Nanobody design review: a MepB family protein from Aquimarina

The starting design is a 115-residue nanobody that sets all three CDR loops, and some framework, against a lysine- and arginine-rich face of a MepB family protein from Aquimarina. All structures and binding effects here are computed, not measured, and may be mistaken.

Target: MCILTISDPTVLWLKEQVYDSCGFELTAYQEEEESSAYCAARFKLNGKTTIFRKAKITPKKTGQFVTVWKRNEKGVTVPFQETDQIDLVVIFVASGHQKGTFIFPGRILIEKKIISSAHIEGKRGIRVYPPWDAPKSKQAIQTQKWQCLYFVSLDSLLTTEIEQLKKKYK

Starting binder: QVQLQESGGGLVQAGGSLRLSCAVSGIDFDPDLMYWYRQAPGKQRELVAIISFDGGPNYADSAKGRFTISRDNTKNTVYLQMDNLKPEDTAVYYCNADDDNHNYWGQGTQVTVSS

Predicted structure:
Amino acid sequence: MCILTISDPTVLWLKEQVYDSCGFELTAYQEEEESSAYCAARFKLNGKTTIFRKAKITPKKTGQFVTVWKRNEKGVTVPFQETDQIDLVVIFVASGHQKGTFIFPGRILIEKKIISSAHIEGKRGIRVYPPWDAPKSKQAIQTQKWQCLYFVSLDSLLTTEIEQLKKKYK
Amino acid sequence: QVQLQESGGGLVQAGGSLRLSCAVSGIDFDPDLMYWYRQAPGKQRELVAIISFDGGPNYADSAKGRFTISRDNTKNTVYLQMDNLKPEDTAVYYCNADDDNHNYWGQGTQVTVSS
Repeated sequence: MCILTISDPTVLWLKEQVYDSCGFELTAYQEEEESSAYCAARFKLNGKTTIFRKAKITPKKTGQFVTVWKRNEKGVTVPFQETDQIDLVVIFVASGHQKGTFIFPGRILIEKKIISSAHIEGKRGIRVYPPWDAPKSKQAIQTQKWQCLYFVSLDSLLTTEIEQLKKKYK
Repeated sequence: QVQLQESGGGLVQAGGSLRLSCAVSGIDFDPDLMYWYRQAPGKQRELVAIISFDGGPNYADSAKGRFTISRDNTKNTVYLQMDNLKPEDTAVYYCNADDDNHNYWGQGTQVTVSS
């Protein structure tokens, strides 16, 4: 018998309360010690290679920060690369009683220059803006707008939210 | 307007030490990540060290054990303490800040290590 052991409480909650309700199979769970402060993990969700992070609220700025790096063969942090064949990057966000996930397709993060392509180095960390944040700068407002196309609230887990999750993970 | 100003470079003998500073200015600026990069003549720019907003450092292999990155959030300043310098550390050192998903670069400071 092979028992999947999920040590991170947030990923375990997501599996038990969200993914199982959607009929999604979570396999190949692996913690990443490098970014453990952001609950770094990777797993397969319905066979899709998924990078998981939990973002942090920072004391002075709107939004939440999360690292999205790996280490290369020299032990140096680098952005994820197009050749890593990442299907999804899931970023859990919470503030008080509000919670949700951004579900970013890898292709979108390449387009947004967060995952490296042949010509453009990506980023090692990003700031995400859930819909409950009110960023003030024009740049941050524009970022929130596109990021929220990939956001699903998990506050109530109503039938409509479950259907939205099924669409985002297709 | 965000500006990064490096200082503390110069000429030093092998085995010596230098402390680089990067002062960051701008209204409401509180960068998520601060970096030191370097570029030797004829080489590509390479990462040296990273420090996050909460003070967590990361180092390139070439810097481990000899260099220390730190930040003073009250002064919006990042430091690179460089000890046991070697001639191969000769380069222009650049500060970079990642704030609100945007990267900002300084103009660099020259470090020259003579043997």

Numbering is sequential along each chain, with no antibody scheme. Binder aspartates form salt bridges with target K56, K61, K123 and R127, while binder L33 and F53 rest against target F65. Every substitution is in the binder, and this sequence is the first working design.

Round 1 makes P31V, Y35V, N58Y and D99I. P31 grazes target K61, Y35 leans on target R124, N58 hydrogen-bonds to target R71, and D99 pairs with K61. Predicted affinity turns out lower. Neither valine holds a contact, and Y58 and I99 only brush their partners, so lost polar interactions are a plausible cause.

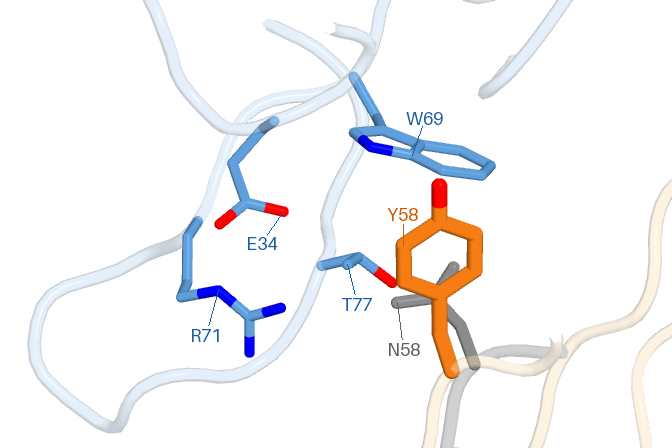
N58Y beside target E34, W69, R71 and T77, with the old side chain gray, the new one orange and the target blue. Only one of the repeated predictions is pictured each time, with dashes for its possible hydrogen bonds; the text follows the consensus of the predictions, so the two can differ.

Round 2 tries D30N, D32E, D99G and N101R. All three aspartates engage target K61, while D32 and N101 reach target R127. The predicted call is worse. N30 keeps a backbone hydrogen bond and E32 the salt bridges, but G99 loses contact, R101 shifts to target Q139, and binder D100 loses its pairings. Removing the charge at 99 may contribute.

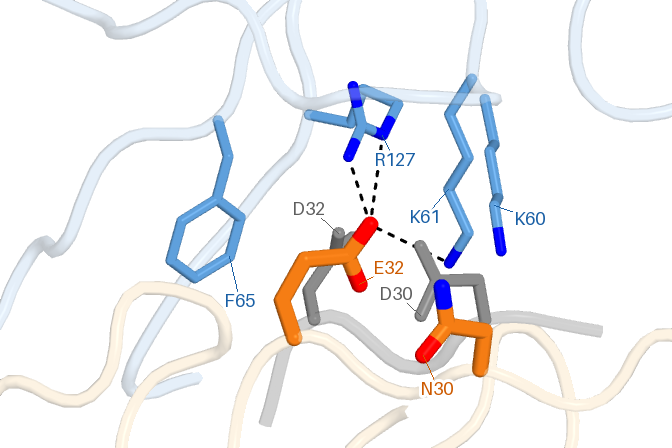
D32E and D30N with target K60, K61, F65 and R127.

Round 3 combines D30Y, P31L, Y59I and D99Y. D30, P31 and D99 meet target K61, and Y59 skims target R71 and G75. This binder is expected to bind less tightly. The new tyrosines merely graze K61, and L31 and I59 hold nothing. Bulk seems a poor replacement for polar bonds to that lysine.

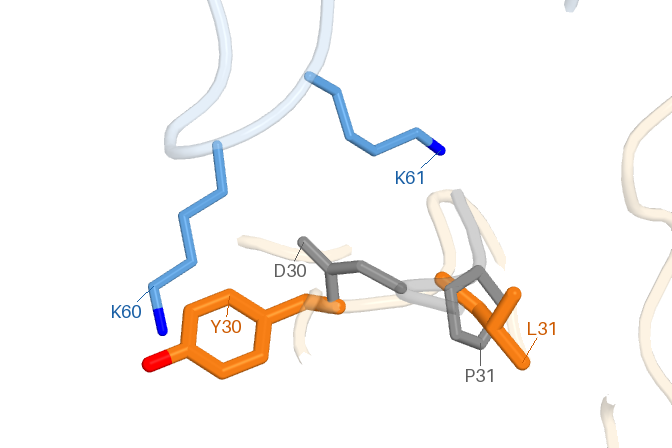
D30Y and P31L with target K60 and K61.

Round 4 makes L33D, Y35N, D98N and D99N. L33 lies against target F65 and R124, Y35 against R124, and the aspartates pair with target K123 and K61. With these substitutions, modelled affinity falls. N98 and N99 offer hydrogen bonds in place of salt bridges, and D33 hardly reaches F65. Weaker charge pairing and lost hydrophobic contact could both matter.

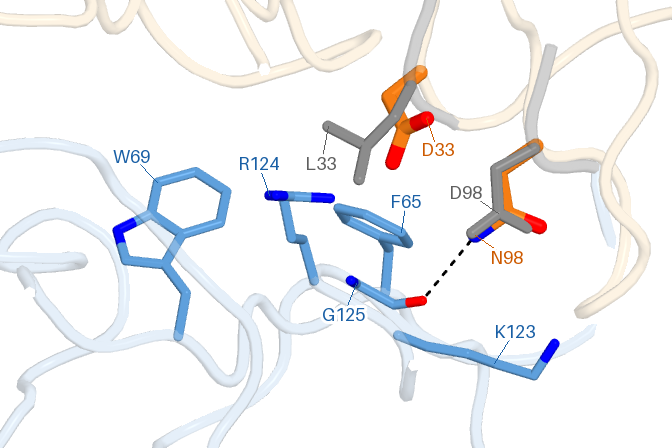
L33D and D98N with target F65, K123, R124 and G125.

Round 5 tries D30P and F53I. D30 touches target K60 and K61, and F53 covers target T58 and F65. Predicted affinity is about unchanged, and the working design stays. P30 retains the backbone bond to K61, and I53 covers the same residues as the ring. Binder D100 loses its salt bridges at no net cost, suggesting they are dispensable.

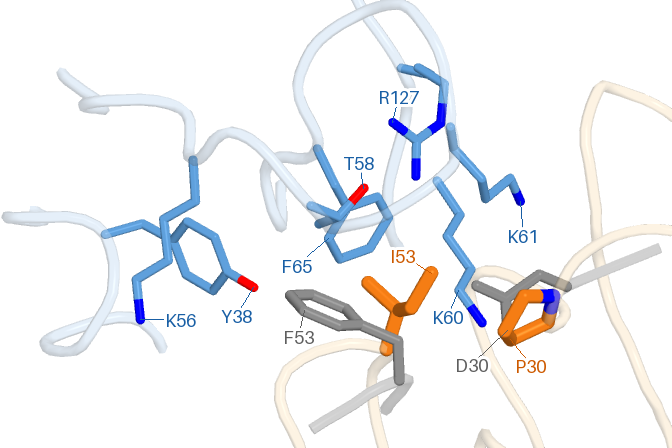
F53I and D30P with target T58, K60, K61 and F65.

Round 6 brings P31L, I50F, D98T and D99T. P31 grazes target K61, I50 grazes target T77 and R124, and the aspartates pair with target K123 and K61. The computed verdict is worse. F50 settles against target W69, T77 and R124, but L31 and T98 lose contact and T99 manages only a hydrogen bond. The added packing apparently cannot offset the losses.

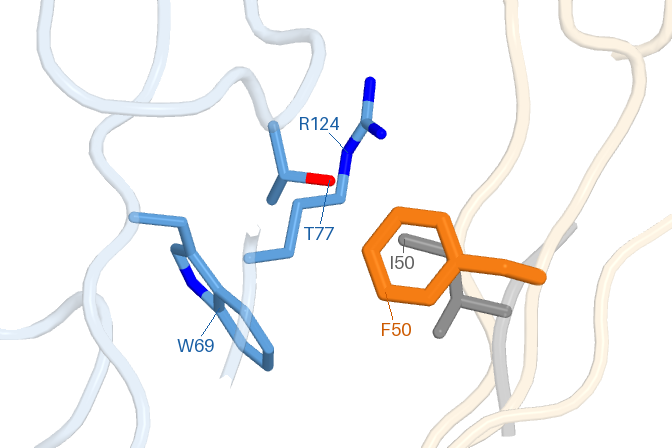
I50F with target W69, T77 and R124.

Round 7 pairs F53I with D100T. F53 sits on target T58 and F65, and D100 bridges to target K61 and R127. This binder is predicted to bind more tightly and becomes the working design. I53 keeps the packing, T100 hydrogen-bonds to the R127 backbone, and binder N101 moves to target Y129. Since F53I was part of a neutral pair earlier, D100T is the likelier contributor, though it is not tested alone.

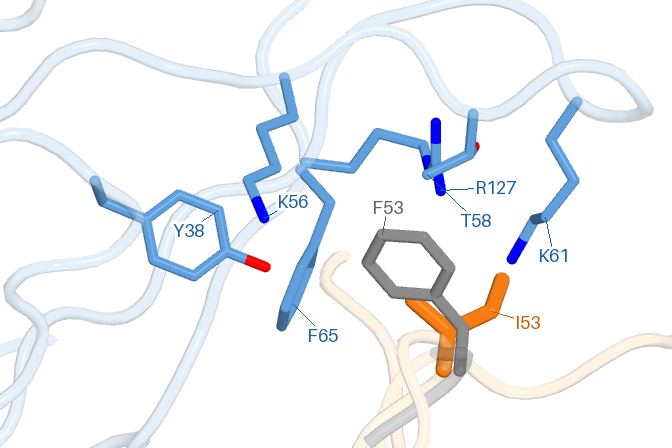
F53I with target Y38, T58, F65 and R127.

Round 8 makes D30Y and P31I. D30 bonds through its backbone to target K61, which P31 brushes. Modelled affinity holds steady, and neither is kept. Y30 preserves that bond and rests on target P59 and K60, while I31 stays marginal. Side-chain identity seems to matter little here.

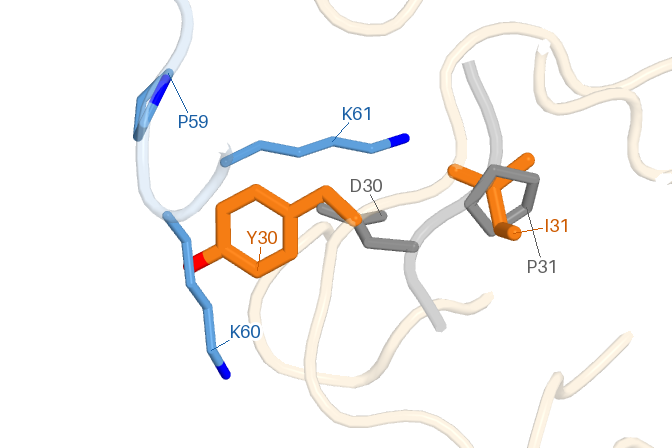
D30Y and P31I with target P59, K60 and K61.

Round 9 tries L33P, N58D, Y59L and T100S. L33 contacts target F65, R124 and G125, N58 bonds to target R71, Y59 skims target V76, and T100 bonds to target R127. Predicted affinity turns out far lower. No reliable binding arrangement emerges, so contacts cannot explain it. Proline at 33 might distort the backbone and remove useful packing.

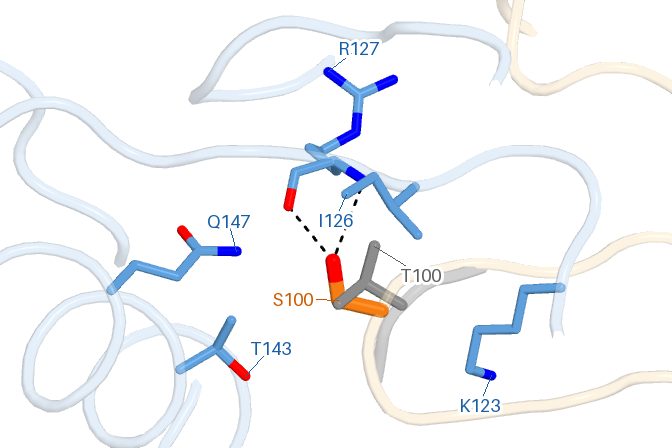
T100S with target K123, I126, R127 and T143.

Round 10 combines D30G, S52F, Y59W and N101L. The first three positions touch target K61, F65 and V76 respectively, and N101 hydrogen-bonds to target Y129 and T143. The predicted call is worse. G30 keeps its backbone bond, and F52 and W59 add packing. However, L101 loses its hydrogen bonds and binder D99 its salt bridge, which may outweigh the extra surface.

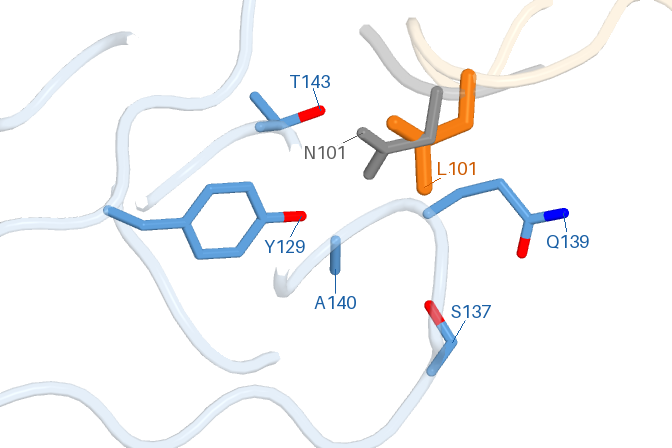
N101L with target Y129, Q139, A140 and T143.

Round 11 makes L33Y and N101T. L33 nestles against target F65, R124 and G125, and N101 bonds to target Y129 and T143. This binder is expected to bind far less tightly. The complex is too uncertain to read contacts from. Tyrosine may crowd the leucine's site, though N101T could share the blame.

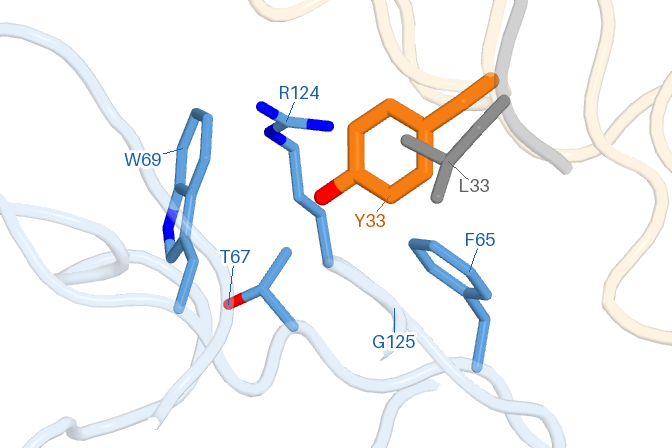
L33Y with target F65, W69, R124 and G125.

Round 12 brings F29D, D30P, S52E and N58D. F29 has no stable contact, D30 meets target K61, S52 touches target F65, and N58 bonds to target R71. Modelled affinity rises, and all four enter the working design. D29 touches K61, P30 keeps the backbone bond, E52 hydrogen-bonds to target Y38 while lying against F65, and D58 forms a salt bridge with R71. Longer reach at 52 and charge pairing at 58 are plausible reasons.

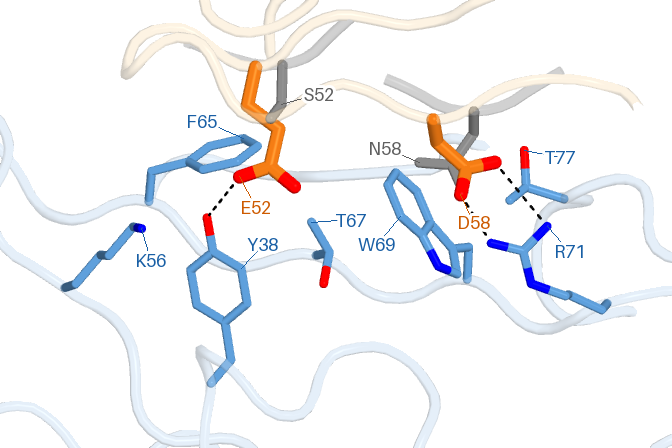
N58D and S52E with target Y38, F65, R71 and T77.

Round 13 tries P31F, Y35S, N101D and H102F. P31 grazes target K61, Y35 leans on target R124, N101 bonds to target Y129 and T143, and H102 to target Q139. Predicted affinity turns out higher, and all four are carried forward. F31 stays marginal and S35 loses contact, while binder I50 now rests on R124. D101 retains the T143 bond, and F102 lies against Q139 with a backbone bond to target K123. A better-seated CDR3 may explain the gain.

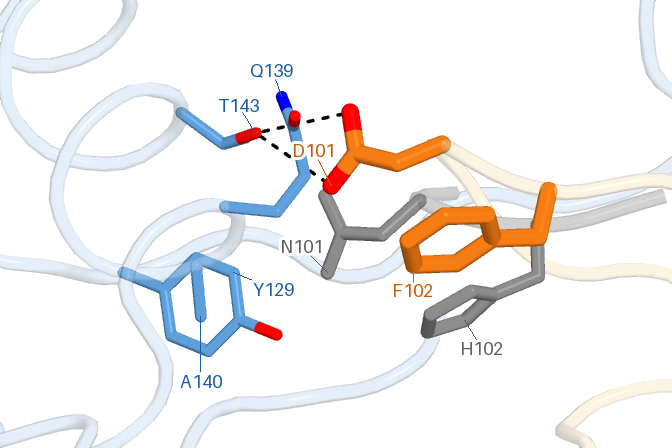
N101D and H102F with target Y129, Q139, A140 and T143.

Round 14 makes E52L and N103L. E52 engages target Y38 and F65, and N103 brushes target K123. The computed verdict is worse. L52 touches target F65 and W69 but cannot bond to Y38, L103 holds nothing, and binder F102 loses its backbone bond. Either lost hydrogen bond could be responsible.

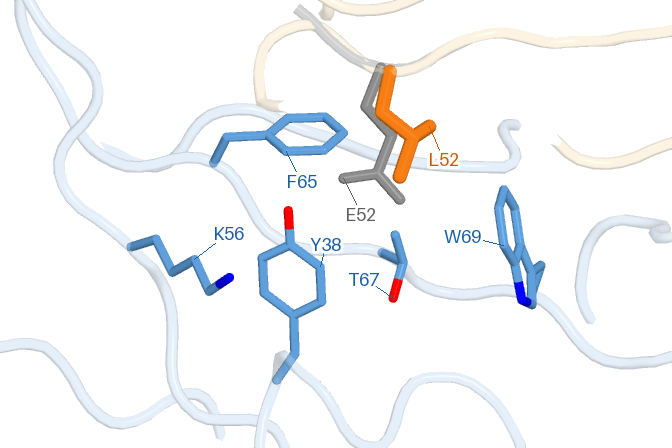
E52L with target Y38, F65 and W69.

Round 15 pairs F31M with D32K. F31 skims target K61, while D32 bridges target K61 and R127. This binder is predicted to bind far less tightly. There is no dependable model of its contacts, but a lysine facing those positive side chains would probably be repelled.

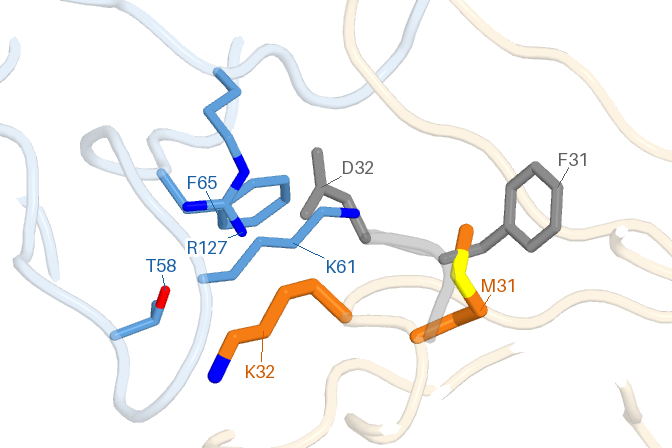
D32K and F31M with target K61, F65 and R127.

Round 16 combines D29F, E52D, D58N and T100D. D29 now has no stable contact, E52 bonds to target Y38, D58 pairs with target R71, and T100 engages target I126 and the R127 backbone. Modelled affinity falls sharply. F29 touches target K61, D52 still bonds to Y38, and N58 trades its salt bridge for hydrogen bonds. D100 moves to target K123 and Q139, and binder D101 loses its bond to target T143. Displacement of CDR3 is a likely contributor.

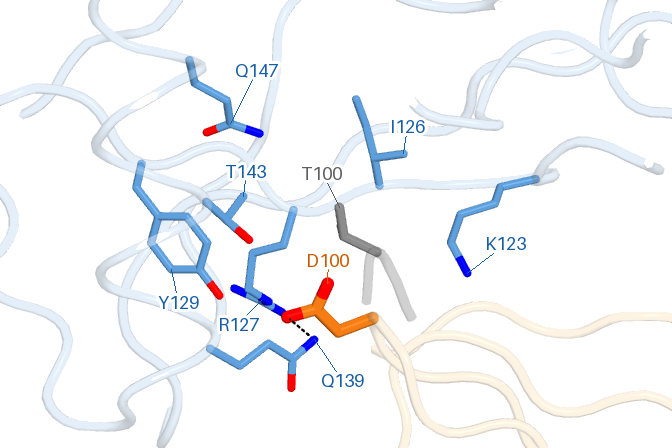
T100D with target K123, I126, R127 and Q139.

Round 17 makes I53T, D58E, D99V and T100P. I53 rests on target T58, D58 and D99 pair with target R71 and K61, and T100 bonds to the target R127 backbone. Predicted affinity turns out far lower. E58 keeps its salt bridge, but T53 loses contact, V99 cannot pair with K61, and P100 shifts to target Q139. Again, losing the CDR3 anchors probably matters.

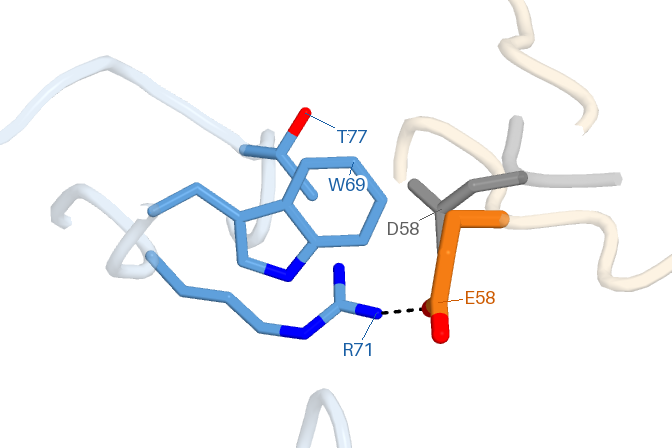
D58E with target W69, R71 and T77.

The best design is the one from round 13, which accumulates the substitutions of rounds 7, 12 and 13. It is predicted to bind far better than the start, with a confidently modelled interface.

Final binder: QVQLQESGGGLVQAGGSLRLSCAVSGIDDPFDLMSWYRQAPGKQRELVAIIEIDGGPDYADSAKGRFTISRDNTKNTVYLQMDNLKPEDTAVYYCNADDTDFNYWGQGTQVTVSS

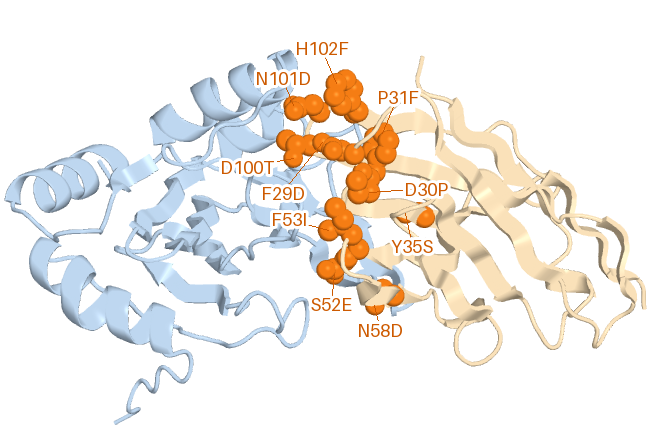
The final complex, with the target pale blue, the binder pale orange and side chains that differ from the start as orange spheres.

The predictions favor acids placed to meet particular target charges: binder D32 with K61 and R127, D58 with R71, D98 with K123, and D99 with K61. Every variant replacing D99 fares worse, though always alongside other substitutions. Acid is not favored everywhere, since binder position 100 appears to prefer threonine, which touches target I126 and bonds to the R127 backbone.

Around these, the predictions favor binder L33 against target F65 and R124, E52 reaching target Y38, a hydrophobic residue at 53 on target T58, and D101 and F102 against the target helix bearing Q139 and T143. Binder positions 30 and 31 look permissive, and Y35 can be spared. They disfavor a positive charge at 32, proline, tyrosine or aspartate at 33, and trading polar anchors for hydrophobic bulk. Because every round changes several residues, each of these preferences remains an inference.